User: The target is a ThiS family protein from Eubacteriaceae.

Target sequence: MPIEVKIELVGWLKRYSPEENPVIIELLFPETVDKVFIKAGIPTEEIGIMKAGENRLSPNHLISENIYIVAYPTILGG

Starting minibinder: NRLVMFAKRLEPLMLENKDNLEAAKALTELAMMQFKRELPKASRKEKREFKKKLKKVRKRVLKTVKNKDVKKEYARFFDEVERIVAASQ

Folding the sequences together gives this model.
Amino acid sequence: MPIEVKIELVGWLKRYSPEENPVIIELLFPETVDKVFIKAGIPTEEIGIMKAGENRLSPNHLISENIYIVAYPTILGG
Amino acid sequence: NRLVMFAKRLEPLMLENKDNLEAAKALTELAMMQFKRELPKASRKEKREFKKKLKKVRKRVLKTVKNKDVKKEYARFFDEVERIVAASQ
Repeated sequence: MPIEVKIELVGWLKRYSPEENPVIIELLFPETVDKVFIKAGIPTEEIGIMKAGENRLSPNHLISENIYIVAYPTILGG
Repeated sequence: NRLVMFAKRLEPLMLENKDNLEAAKALTELAMMQFKRELPKASRKEKREFKKKLKKVRKRVLKTVKNKDVKKEYARFFDEVERIVAASQ
């Protein structure tokens, strides 16, 4: 019934969830990727690329069903 | 030198994911995007320093990676980066 979002954190991003990887977020209604990452406590400015399977996700991608996301850190920061 | 920093930070990510082809493809996609963003900002001197650093990173990564598919993907990435840098001279 709720939408289950799993976020696997790679590299330096693991520090934002040191006890649980992947991070599990449940949604009562559809939500964009960027808002889900904020809800999970992962700073979006440190994300380089987000993948679901072979598909690159945009921050504006609407999550409306269960999904497994792998998040890779930016290689060069700001 | 931001290109040298890029090469330096890319290496541990590549090694962390040396046994996962899907991860390797994601990293090379990300790395190519960021390399292409930074290359036009680099001086001729910075490009020379980057080429030296990249050669060392390539050698260590390809020596360490045993999975043949990941090794091939990383080798293709390094070949393309080297081609682009050479063309930018």

Advisor: All structures and outcomes here come from computational prediction, not measurement, and may not reflect real binding.

User: The binder's Leu10, in helix 1, rests against the target's Ile75. Label the L10E variant as gain, loss or neutral for binding.

Advisor: A large predicted loss. The variant has no reliable bound arrangement, so its contacts are unknown. A likely reason is that glutamate puts a charge beside a hydrophobic side chain, which cannot replace the water that charge gives up. The starting sequence remains the working design.

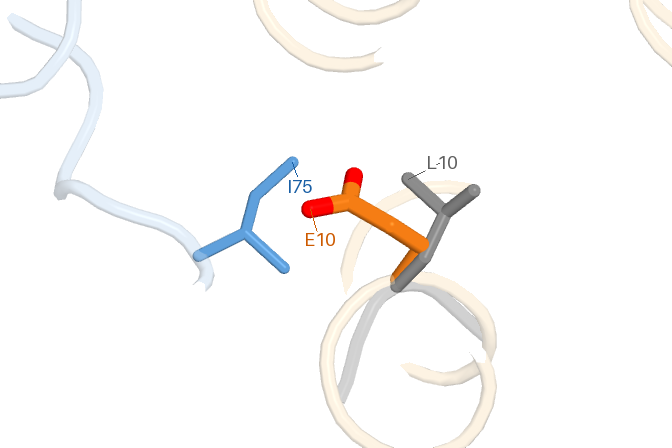
L10E is laid onto the earlier design's pose near target Ile75, with the old side chain gray, the new one orange and target residues blue. Only one of the repeated predictions is pictured each time, with dashes for its possible hydrogen bonds; the description keeps to bonds found in a majority of the models.

User: Binder Leu13 touches the target's Trp12 and Pro73. Does L13F strengthen the binder's hold?

Advisor: No, predicted binding gets much weaker. Phe13 keeps target Trp12 but trades Pro73 for Ile75, which binder Leu27 now also touches. Binder Phe6 loses target Leu76, and binder Glu16 loses both its hydrogen bond and its salt bridge to the target. The larger ring seems to disturb its neighbours' fit.

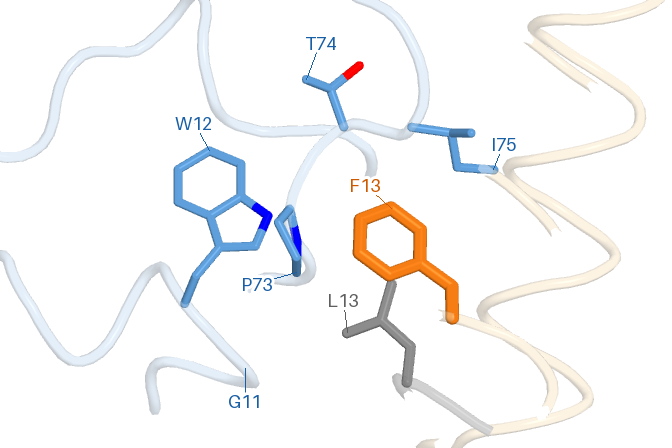
L13F is shown with target Gly11, Trp12, Pro73, Thr74 and Ile75.

User: In helix 2, binder Leu27 lies against the target's Tyr72. With L27M, would the binder hold on more firmly?

Advisor: No, less firmly, according to the prediction. Met27 makes no lasting target contact, and binder Ala23 loses its contact with Tyr72 too. Branched leucine may support this patch better than the more flexible methionine.

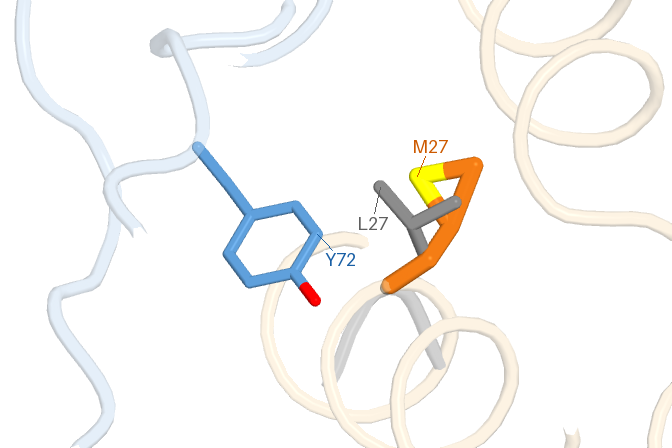
L27M is shown beside target Tyr72.

User: I'm worried E16V/E22I/L27G might wreck binding. Binder Glu16 hydrogen-bonds to the backbone of target Gly11 and forms a salt bridge with target Lys14. Binder Glu22 sits near the target's like-charged Glu54, and Leu27 meets its Tyr72. Should I be?

Advisor: Yes, binding is predicted to worsen sharply, with no dependable placement on the target. Valine cannot make glutamate's polar contacts, and glycine removes a side chain while tending to loosen helices. Either could contribute, but the three mutations cannot be separated here.

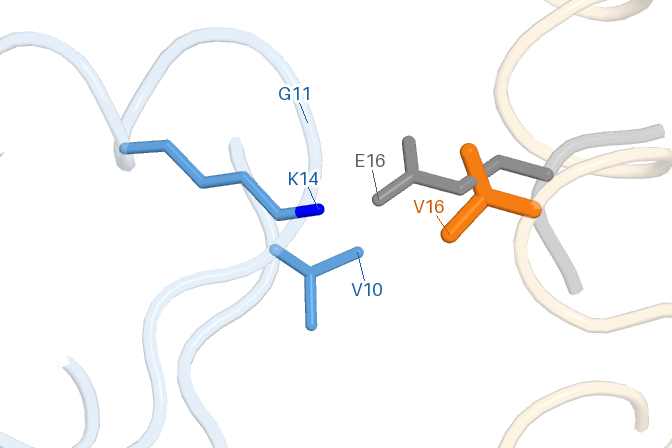
E16V is shown with target Val10, Gly11 and Lys14.

User: E16M/E22N/E29D changes those same two glutamates plus binder Glu29, which touches target Ile49 and pairs with target Lys51. Is my colleague correct that it binds more poorly than the working design?

Advisor: Yes, it is expected to bind far more poorly, and no trustworthy complex emerges. Methionine cannot form the salt bridge to Lys14, and the shorter aspartate may struggle to reach Lys51, though no single mutation can be blamed.

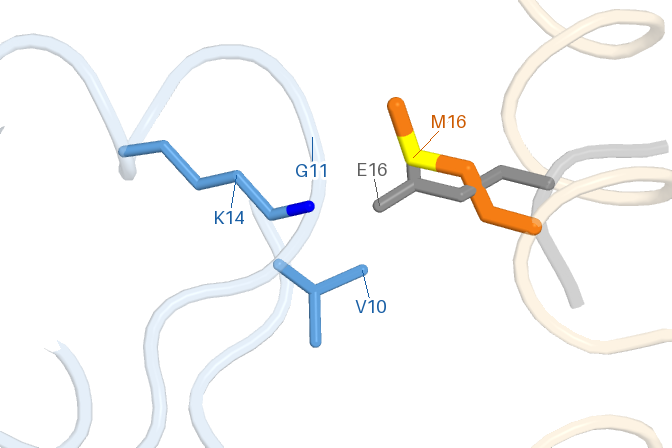
E16M is shown with target Val10, Gly11 and Lys14.

User: Binder Phe6 contacts the target's Ile75 and Leu76, Arg9 its Ile75, and Leu27 its Tyr72. Is F6M/R9P/L27M a gain, a loss or neutral?

Advisor: A large computed loss, leaving the binder's position uncertain. L27M is already unfavourable alone. Proline, which lacks the backbone hydrogen a helix needs, may also distort helix 1, and Met6 gives up a broad aromatic surface.

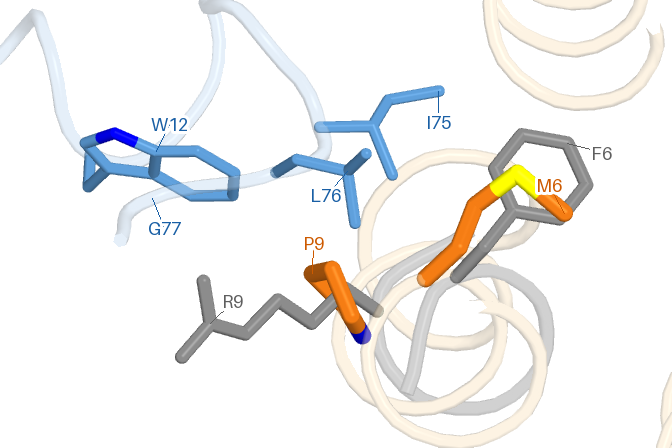
R9P and F6M are shown with target Trp12, Ile75, Leu76 and Gly77.

User: Binder Glu22 is close to the negative charge of target Glu54. Does E22D strengthen binding?

Advisor: No, predicted binding stays roughly where it is. Asp22 only grazes target Tyr72. Shortening the side chain keeps its negative charge and apparently adds little of use, so the mutation is not carried forward.

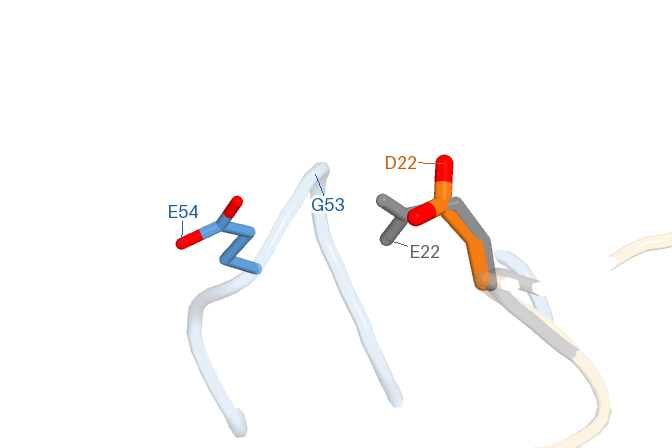
E22D is shown near target Gly53 and Glu54.

User: Binder Leu30 nestles against the target's Gly48, Ile49 and Ile75. Would L30F give a firmer hold?

Advisor: No, the modelled hold is far less firm, and the binder finds no convincing position. Leucine meets two separate stretches of the target chain here, and the space between them may be too tight for a rigid ring.

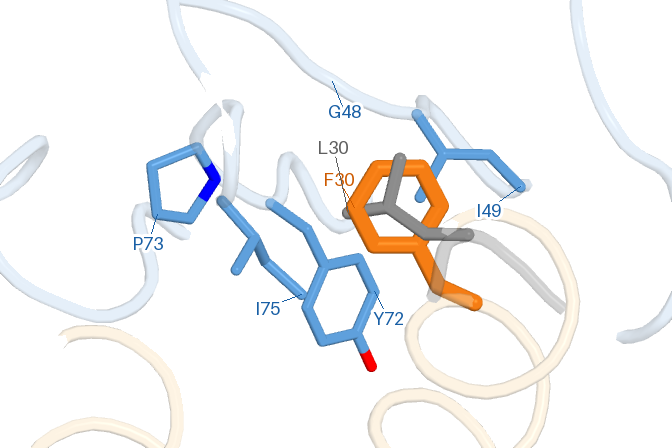
L30F is shown among target Gly48, Ile49, Tyr72, Pro73 and Ile75.

User: Binder Arg2 lies along target Leu76 and hydrogen-bonds to the backbone of target Gly77. Should I worry about R2G?

Advisor: Yes, binding is predicted to worsen. Gly2 hardly reaches Leu76, and the hydrogen bond is gone. Removing the long side chain probably loosens the grip on the target's tail, and glycine may also fray the start of helix 1.

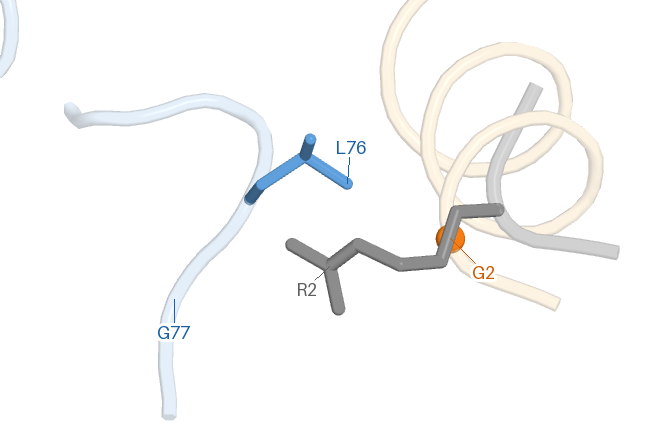
R2G is shown with target Leu76 and Gly77.

User: E22K/L27Y/L30W replaces the binder's glutamate near target Glu54, its leucine on target Tyr72, and its leucine against target Gly48, Ile49 and Ile75. My colleague expects poorer binding. Do you agree?

Advisor: Yes, the prediction is far poorer, with no well-defined complex. Lysine could in principle complement Glu54, but two bulky aromatics arrive with it. Crowding at position 30 would fit the L30F result, although this variant does not isolate it.

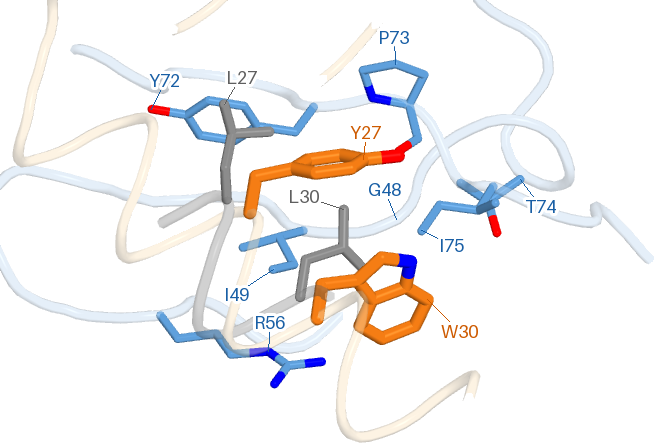
L30W and L27Y are shown with target residues including Gly48, Ile49, Tyr72 and Ile75.

User: Binder Arg9 touches target Ile75, Glu16 engages target Gly11 and Lys14, and Leu30 meets target Gly48, Ile49 and Ile75. How would you label R9L/E16N/L30I: gain, loss or neutral?

Advisor: A large predicted loss, without a reliable binding geometry. Asparagine lacks the charge for a salt bridge, and isoleucine branches closer to the backbone than leucine, so it may fit differently. Each mutation's share is unknown.

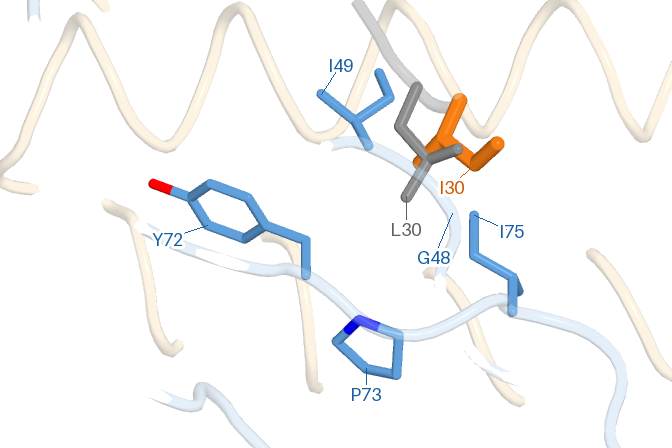
L30I is shown among target Gly48, Ile49, Tyr72, Pro73 and Ile75.

User: Binder Gln34, in helix 2, touches target Ile75 and hydrogen-bonds to the target's Thr74 and the backbone of its Ile75 and Leu76. Does Q34E strengthen the hold?

Advisor: Yes, it strengthens predicted binding. Glu34 keeps the backbone hydrogen bonds and rests against Thr74 and Ile75, though the hydrogen bond to Thr74 goes. Binder Arg9 gains a hydrogen bond to the Ile75 backbone, while binder Arg2 loses its bond to target Gly77. A charged carboxylate may accept hydrogen bonds from backbone NH groups more strongly than glutamine does. Q34E joins the working design.

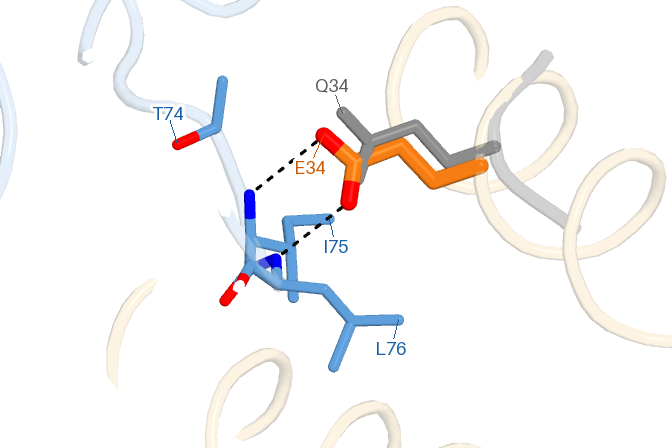
Q34E is shown with target Thr74, Ile75 and Leu76.

User: In this design, binder Phe6 contacts target Ile75 and Leu76, while binder Leu10 and Ala31 just brush Ile75. Would F6W/L10E/A31L hold on more firmly?

Advisor: No, much less firmly in the prediction, and with no clear docking position. L10E is very unfavourable alone in the starting design and could be enough to explain this. The two larger side chains might also crowd Ile75.

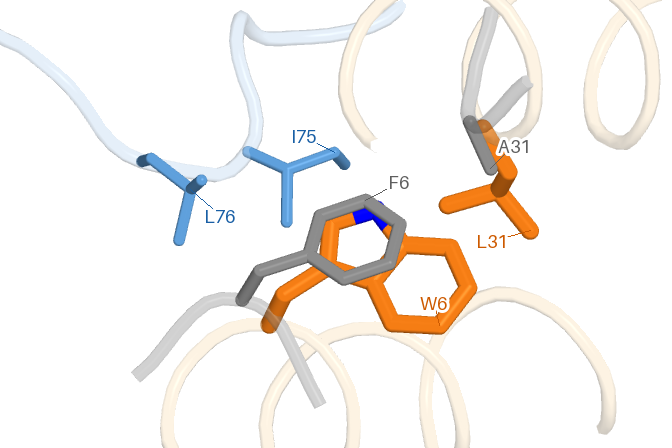
F6W and A31L are shown with target Ile75 and Leu76.

User: Binder Lys59, in helix 3, has no stable target contact. I'm worried that reversing its charge with K59D might wreck binding. Should I be?

Advisor: No, it seems to leave predicted binding alone. Asp59 also makes no lasting contact, which probably explains the tolerance. The working design keeps Lys59.

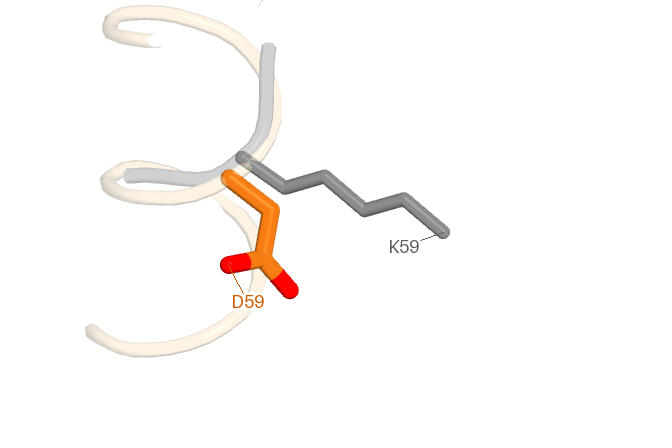
K59D is shown with no target residue close enough to draw.

User: Binder Asn17, in helix 1, only skims the target's Val10 and Tyr72. Is it true, as my colleague thinks, that N17L binds more poorly than the working design?

Advisor: No, it is predicted to bind more strongly. Leu17 settles against both Val10 and Tyr72. A nonpolar side chain probably suits the valine and the aromatic ring better than a polar amide does, turning a glancing contact into useful packing. N17L is carried forward alongside Q34E.

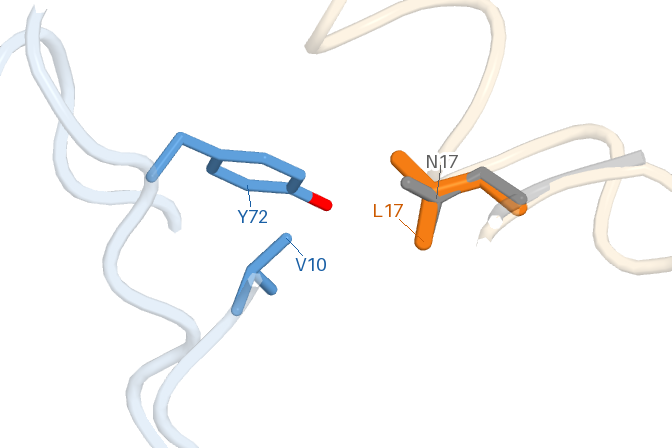
N17L is shown with target Val10 and Tyr72.

User: Binder Ala75, in helix 4, makes no persistent contact with the target. Label A75S as gain, loss or neutral.

Advisor: Neutral, as modelled. Ser75 does not engage the target either, and a small change away from the interface appears to matter little. The working design keeps its alanine.

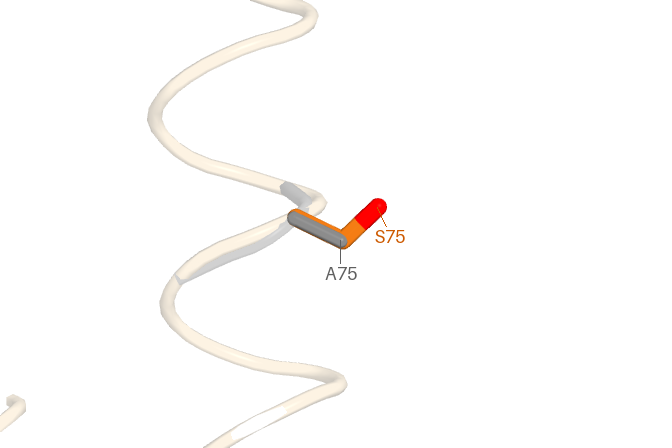
A75S is shown with no target residue near enough to appear.

User: Binder Leu30 still meets target Gly48, Ile49 and Ile75. Does L30F strengthen binding with Q34E and N17L in place?

Advisor: No, computed binding gets much weaker. Phe30 keeps those partners and adds target Thr74, but other binder residues pay for it: Glu29 loses target Ile49, Met33 loses target Arg56, and Glu34 loses Thr74. The ring plausibly props its neighbours away from the surface, consistent with the earlier L30F result. Leu30 stays.

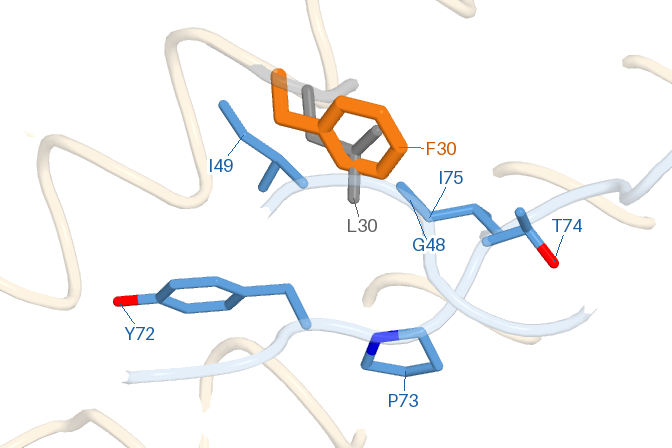
L30F is shown with target Gly48, Ile49 and Tyr72 through Ile75.

User: Binder Ala23, in helix 2, touches target Tyr72, while the binder's loop residues Asn20 and Gln89 have no lasting target contact. Would N20D/A23K/Q89M hold the target more firmly?

Advisor: Yes, more firmly, by prediction. Lys23 forms a salt bridge with target Glu8 and lies against target Val70 and Tyr72. Target Ile49 gains contact with binder Met33 and loses it with binder Glu29. Asp20 and Met89 do not engage the target. Lysine's hydrocarbon stem and charged tip seem well matched to this patch, but no variant isolates A23K, so the gain belongs to the set. All three enter the working design.

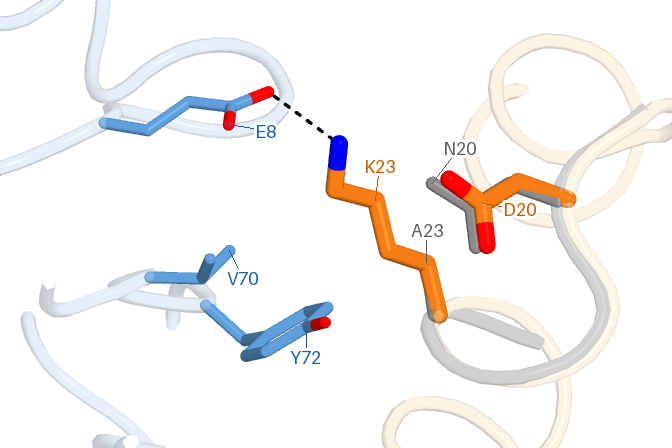
A23K and N20D are shown with target Glu8, Val70 and Tyr72.

User: Which design comes out best overall?

Advisor: The one carrying N17L/N20D/A23K/Q34E/Q89M. It is predicted to bind far better than the start, and its interface is modelled with confidence.

Final sequence: NRLVMFAKRLEPLMLELKDDLEKAKALTELAMMEFKRELPKASRKEKREFKKKLKKVRKRVLKTVKNKDVKKEYARFFDEVERIVAASM

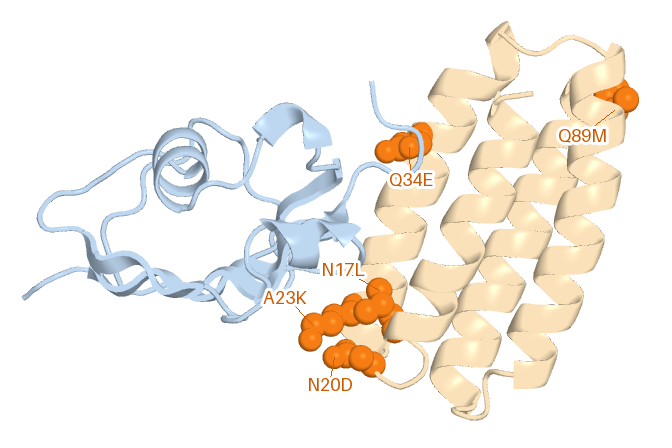
The whole final complex is shown with the target pale blue, the binder pale orange and the side chains that differ from the start as orange spheres.

User: What does this target want from a binder?

Advisor: The predictions favor two helices that hold the target's tail and cover the neighbouring strands. The tail's Ile75 and Leu76 are surrounded by binder Arg2, Met5, Phe6, Arg9, Leu30, Glu34 and Glu38. Glutamate is preferred to glutamine at 34, where it hydrogen-bonds to the tail's backbone, and arginine is preferred to glycine at 2.

On the nonpolar surfaces, the predictions favor leucine: at binder position 17 against target Val10 and Tyr72, at 13 against target Pro73, and at 30 against target Gly48, Ile49 and Ile75. Binder Leu10 and Leu27 also look worth keeping, although neither is a main contact in the final complex.

Around this packing, the best design pairs opposite charges: binder Glu16 with target Lys14, binder Lys23 with target Glu8, and binder Glu29 with target Lys51. These positions change only in combination with others, so their individual value is less certain.

The predictions disfavor phenylalanine at binder positions 13 and 30, glutamate at 10 and methionine at 27, as well as the combinations that remove Glu16 or put proline or glycine inside an interface helix. Above all, they argue against extra bulk that adds a contact of its own at the cost of its neighbours' contacts.